Nanobody variants against a Rhodobacterales CoA-binding domain-containing protein

The target is a CoA-binding domain-containing protein from Rhodobacterales.

Target sequence: MRLALRAWDTNHSAMQQYSDEFLKRVLERTKVIAVVGVSLNPVRPSYYVARYLGLKGYRVIPVNPGHAGARLFGETVRASLRDIDAPVDMVDIFRRSEAVPPIVEEALEAFPGLKTVWMQIGVENAEATAMAEARGVDVIQNRCPKIEYQRLFGELRMGGFATGIISSKL

Starting nanobody, with both chains numbered sequentially: QLQLVESGGGLVQAGGSLRLSCTASGSTAELGWFRQGPGKEREFVASIFVKSGRTYYADSVKGRFTISRDNAKNTLYLQMNSLKSEDTAVYYCAAIRSIYMVDDFEHWGKGTRVTVSS

In silico complex, binder last:
Amino acid sequence: MRLALRAWDTNHSAMQQYSDEFLKRVLERTKVIAVVGVSLNPVRPSYYVARYLGLKGYRVIPVNPGHAGARLFGETVRASLRDIDAPVDMVDIFRRSEAVPPIVEEALEAFPGLKTVWMQIGVENAEATAMAEARGVDVIQNRCPKIEYQRLFGELRMGGFATGIISSKL
Amino acid sequence: QLQLVESGGGLVQAGGSLRLSCTASGSTAELGWFRQGPGKEREFVASIFVKSGRTYYADSVKGRFTISRDNAKNTLYLQMNSLKSEDTAVYYCAAIRSIYMVDDFEHWGKGTRVTVSS
């Protein structure tokens, strides 16, 4: 409460702490994720995080103009968020922090039903956060949805479903 | 094909000023200045986002350098004031065509040399 109260007074992103209940709600309500900055290199986080989310049942729509038209995760890679012709619940951003504000502007314009902007590890931007939150969109910064999913749902299934979660890693 | 052409480099005394220019031959989402000093790796100096006008600066140049753009001429500027000997470098104009590009700046000019004499 103490640190969280101060953050809520001035800048929620300054605390960069999110309750387990909030993160669970975000991951459970989400169905369609646009992943911005996806790599085709399997050793890069933007690839294996996106792949993981697809294996967990999310529809993952990759965005990378350098690879537009390629097939990934059961989807065609798009050049931009504006090229996505489906509702999107979450945008997961693997781009440098300075590029986040214009991406969030386009996400808010393109997806009236957008619920979450998720900035990956090493990515944070106060302006983009304020912009999204002013429209009632939740923001998560400097976190990985794969890591949070594993932590939040893997440990709740200690033993049986932890094995099941690992077996779907392929 | 996007072309970037820098100009305005030269020799200047410490404490002096220079203005660099860069003309771009096509559409861009972000334009920036980088520099490479003797024996150093290329480093970020400043950038501007075309649509919003947002600017970013390396800490080493904040308060001394100003990036700006003439939208009608598609021309990028770098006003360099209070120049120091450590600002001696080849200065490169660089561009990103889409805000969605995975890697950073993908298109580069040939550079313009700035020498700051003490």

All structures and effects on binding reported here are computed predictions, not measurements.

The first mutant carries Y100→N and is compared with the starting design, the initial baseline. Binder Y100 packs against target V36, V63, P65, S80, L81, I103 and E106, and hydrogen-bonds to E106 and the L81 backbone. Predicted affinity declines sharply. The mutant cannot be placed confidently on the target, probably because asparagine is too small and polar to fill this largely hydrophobic pocket.

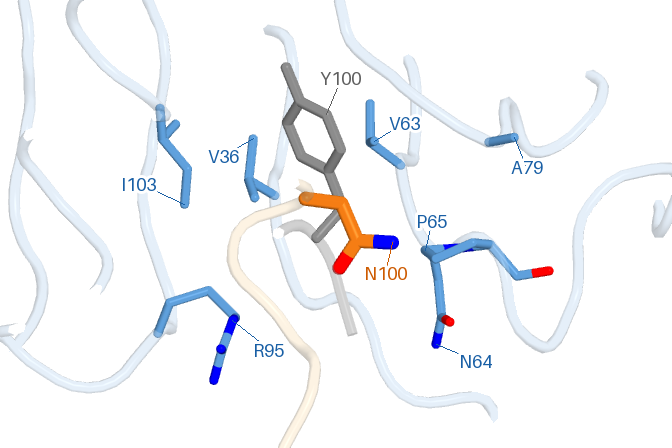
Y100→N laid onto the baseline pose near target V36, V63, P65 and I103, with the old side chain gray, the new one orange and target residues blue. Here and below, any dashes link polar atoms that lie close in one sampled model; the text goes by what most predictions agree on, which may be fewer bonds.

D104→E lengthens a binder side chain that forms a salt bridge with target R96. The edit is predicted to loosen the baseline's grip. No reliable pose emerges. Since the charge is conserved, the reach of the carboxylate probably matters.

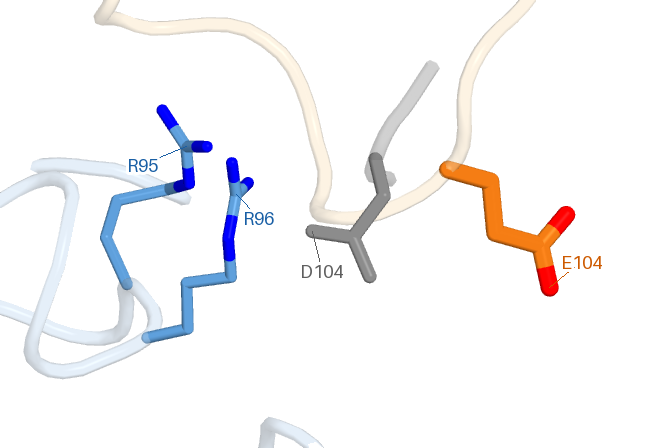
D104→E beside target R95 and R96.

V102→S replaces a binder valine that rests on target G37. Binding is expected to be weaker than the baseline's. The mutant's placement is uncertain, but a plausible reason is that serine offers less nonpolar surface to lay against the glycine.

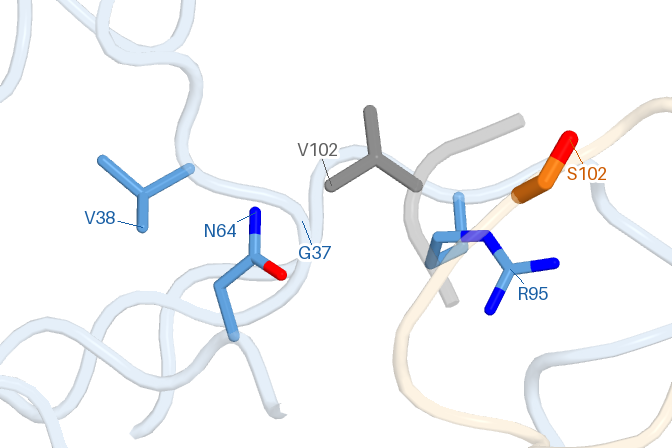
V102→S with target G37, V38, N64 and R95.

D103→Q neutralizes a binder aspartate that only grazes target R95. The computed consequence for complex formation is a gain, and this mutant becomes the baseline. Q103 makes no lasting contact with the target, so direct contacts do not explain the improvement.

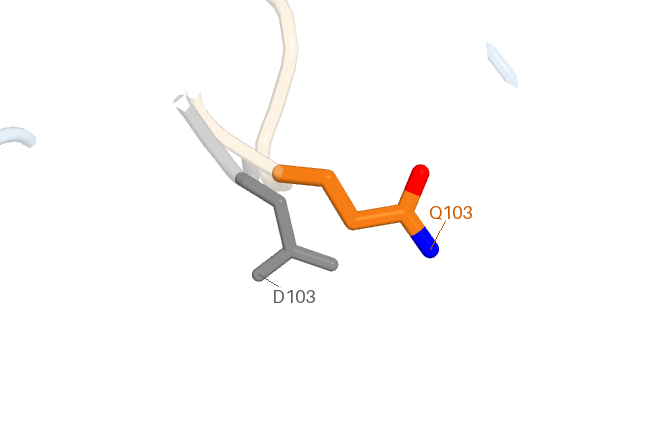
D103→Q, with no target residue close enough to be drawn.

M101→S shortens a binder residue that packs against target P65 and makes a backbone hydrogen bond to target R95. Predicted affinity improves, and the baseline now carries D103→Q + M101→S. S101 gives up the P65 packing but keeps the hydrogen bond. This suggests that the backbone does the useful work here, and that a small side chain is easier to accommodate than a long, flexible one.

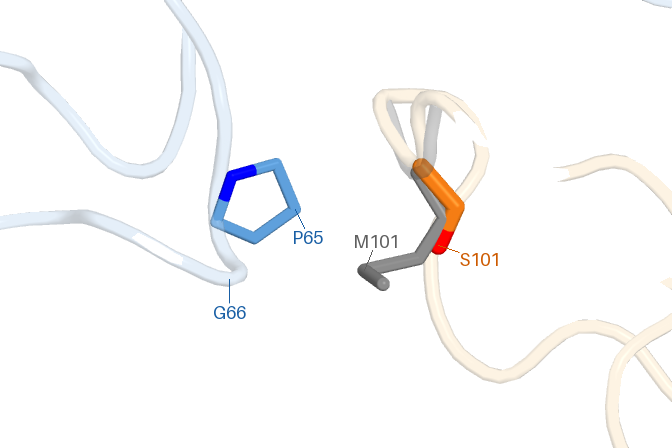
M101→S next to target P65 and G66.

E30→H changes a binder glutamate that is salt-bridged to target R96. Grafted onto the baseline, the edit greatly loosens the modelled grip. H30 finds no steady partner, and binder F49 and D104 lose their contacts with target E98 and R95, respectively. Binder K51 gains a salt bridge to target E109, and binder Y100 recovers its hydrogen bond to the target L81 backbone, which the baseline lacks. These gains apparently cannot replace a negative charge facing R96.

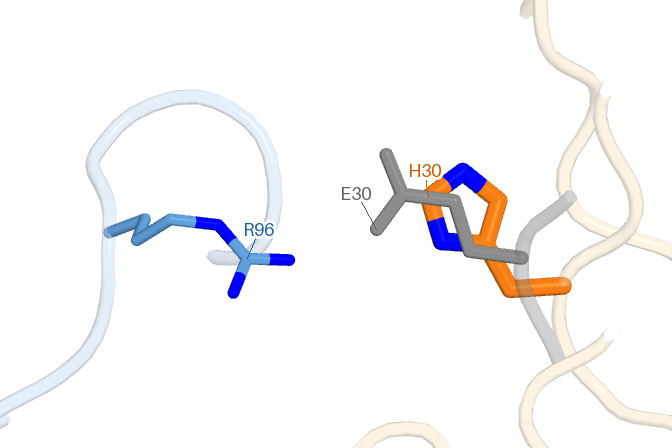
E30→H opposite target R96.

Y56→N removes a binder aromatic ring that lies against target E98. This mutant is expected to bind more weakly than the baseline. N56 still touches E98, so the contacts give no clear explanation, although the smaller side chain may cover less of the target.

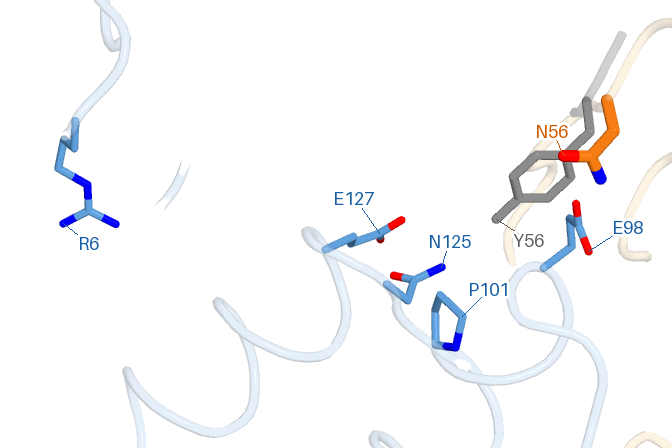
Y56→N with target E98, P101, N125 and E127.

S101→F puts a large ring on the binder residue whose backbone hydrogen-bonds to target R95. The predicted result is a large loss in complex formation. F101 keeps that bond and packs against target P65, and binder Y100 regains its bond to the target L81 backbone, but binder V102 loses contact with target N64. Both methionine and phenylalanine reach P65 and both fare worse than serine, so bulk here may disturb the seating of the surrounding loop.

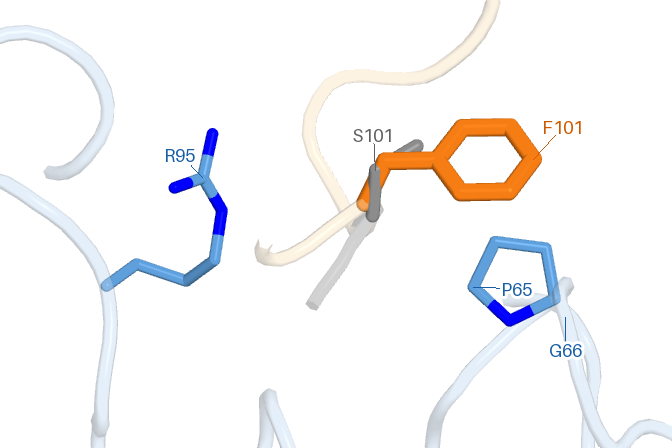
S101→F beside target P65, G66 and R95.

Y56→R introduces a positive charge where the binder tyrosine meets target E98. Computed affinity falls far below the baseline's. R56 still packs against E98 but sits close to target R96, and binder D104 loses its salt bridge to target R95. Repulsion between R56 and R96 probably outweighs any attraction to the glutamate.

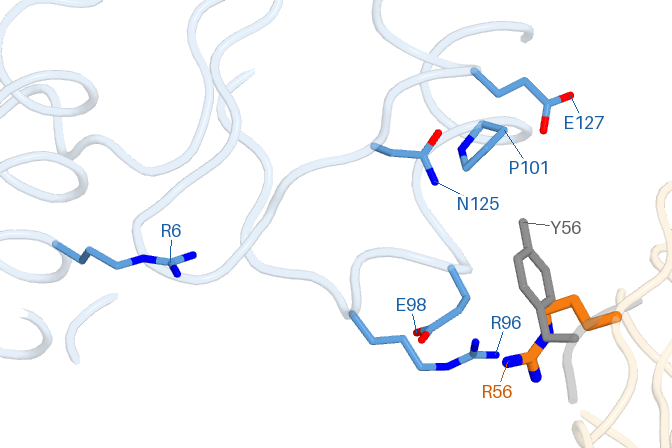
Y56→R among target R6, R96, E98 and E127.

I96→Y enlarges a binder residue that only brushes target R95 and R96. The edit is predicted to weaken the baseline's hold considerably. Binder Y96 now packs against target R96, while binder D104 loses its salt bridges to R95 and R96. The ring seems to gain its contact at the expense of more valuable charge pairing.

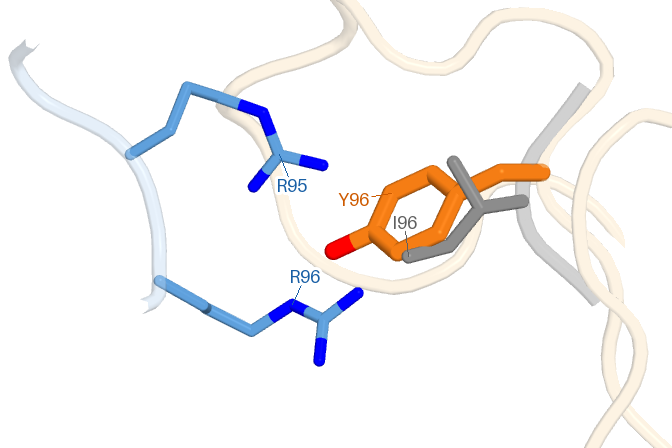
I96→Y next to target R95 and R96.

F105→I swaps a binder ring in marginal contact with target R96 for a branched aliphatic side chain. Expected binding is weaker than the baseline's. I105 picks up packing against target L3, and the contacts do not account for the decline.

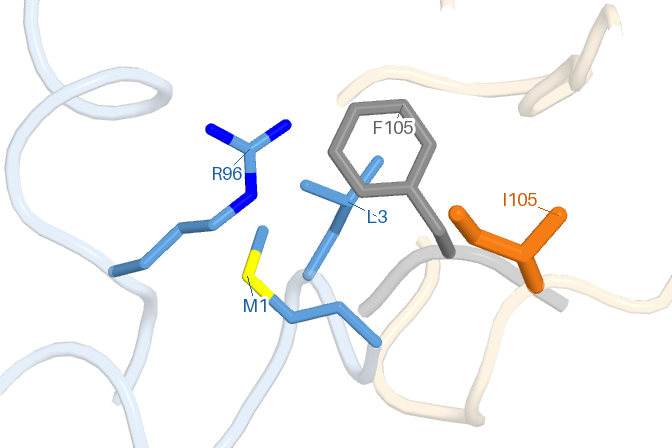
F105→I with target M1, L3 and R96.

I99→R alters a binder residue that nestles against target P102, I103 and E106 and makes a backbone hydrogen bond to target R95. The modelled effect on complex formation is a heavy loss. No dependable pose is found. Although E106 offers an opposite charge, arginine is probably too long and polar for a helix surface that suits a compact hydrophobic group.

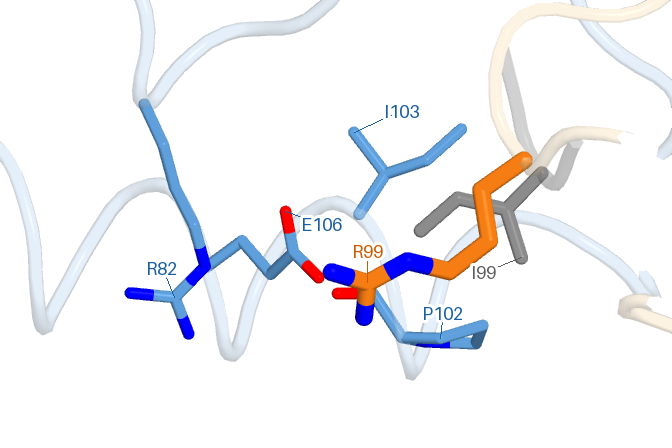
I99→R laid onto the baseline pose, with target R82, P102, I103 and E106.

F49→D places an acid where the binder phenylalanine covers target E98, A99 and P102. Predicted affinity drops steeply from the baseline. The mutant has no well-defined binding position. Loss of the ring's packing is a likely cause, perhaps compounded by repulsion from E98.

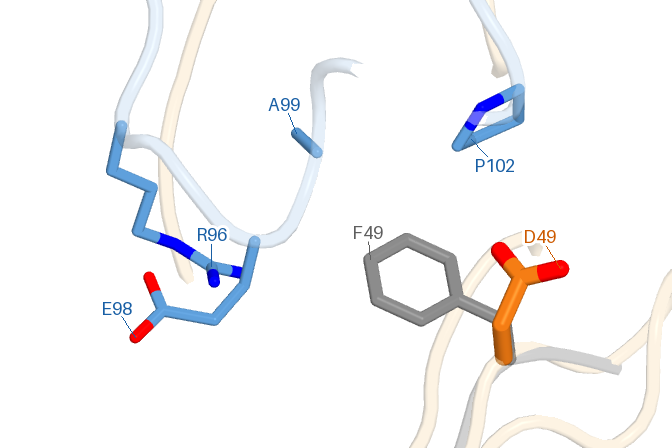
F49→D laid onto the baseline pose, with target R96, E98, A99 and P102.

F49→M offers the same target patch, E98, A99 and P102, a flexible nonpolar side chain in place of the binder's ring. The computed grip is much looser than the baseline's. Again the pose is unresolved. Taken with the aspartate mutant, this suggests that hydrophobicity alone is insufficient and that the flat, rigid shape of phenylalanine matters.

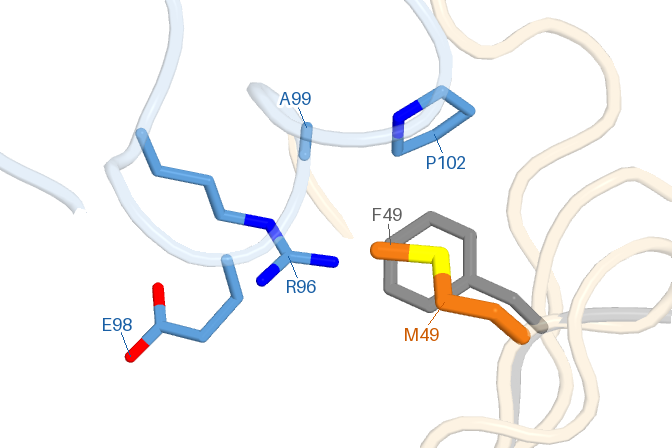
F49→M near target R96, E98, A99 and P102.

Y56→F removes only the hydroxyl from the binder tyrosine that contacts target E98. Binding is expected to be far weaker than the baseline's. F56 stays against E98, but binder R54 loses its salt bridge to target E105. Asparagine, arginine and phenylalanine all keep the E98 contact and all fall short, so the position may need both the ring and its neutral polar tip. No hydrogen bond from that hydroxyl to the target is seen, and its role may be indirect.

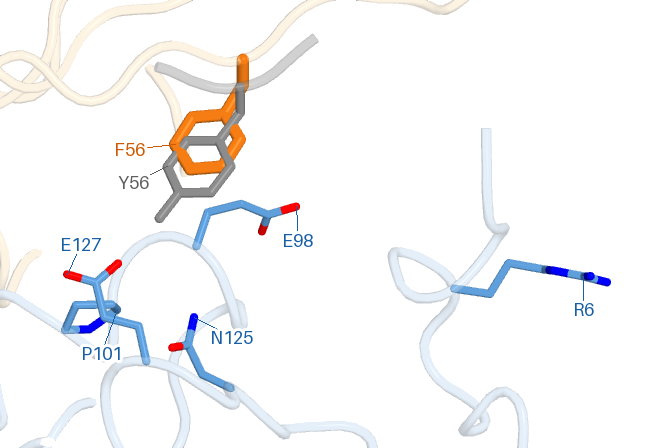
Y56→F with target E98, P101, N125 and E127.

The best design in the series is D103→Q + M101→S. It ranks far above the start in predicted binding, and its interface is modelled with moderate confidence.

Final sequence: QLQLVESGGGLVQAGGSLRLSCTASGSTAELGWFRQGPGKEREFVASIFVKSGRTYYADSVKGRFTISRDNAKNTLYLQMNSLKSEDTAVYYCAAIRSIYSVQDFEHWGKGTRVTVSS

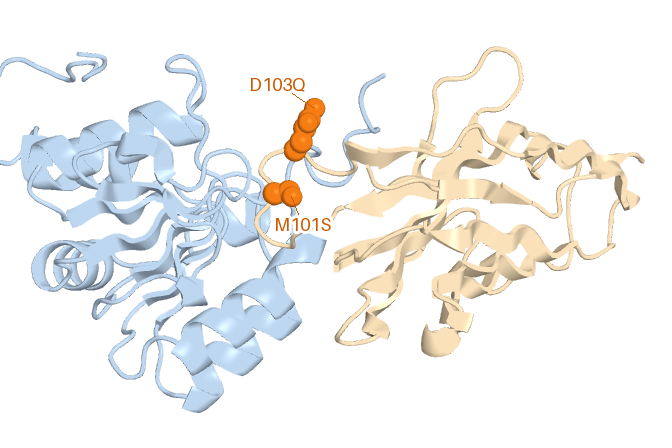
The final complex, with the target pale blue, the binder pale orange and the side chains of binder S101 and Q103 as orange spheres.

The predictions favor a binder that combines well-fitted nonpolar side chains with precisely placed acids. Binder Y100 fills the pocket around target V36, V63, L81 and I103, binder I99 and F49 cover the target helix around P102, and binder V102 rests on target G37 and N64. Binder E30 pairs with target R96, and binder D104, where aspartate is preferred to glutamate, pairs with target R95 and R96. Tyrosine is favored at binder position 56, against target E98. Binder R54 bridges to target E105 and E127, although no mutant tests it directly.

Elsewhere on the binder, the predictions favor a small serine at 101, glutamine over aspartate at 103, and retention of F105. They disfavor bulky rings at 96 and 101, positive charge near target R96, and polar or charged replacements for F49, I99, Y100 and V102. Added contacts are no guarantee of better predicted binding, particularly when they come at the cost of the salt bridges to target R95 and R96.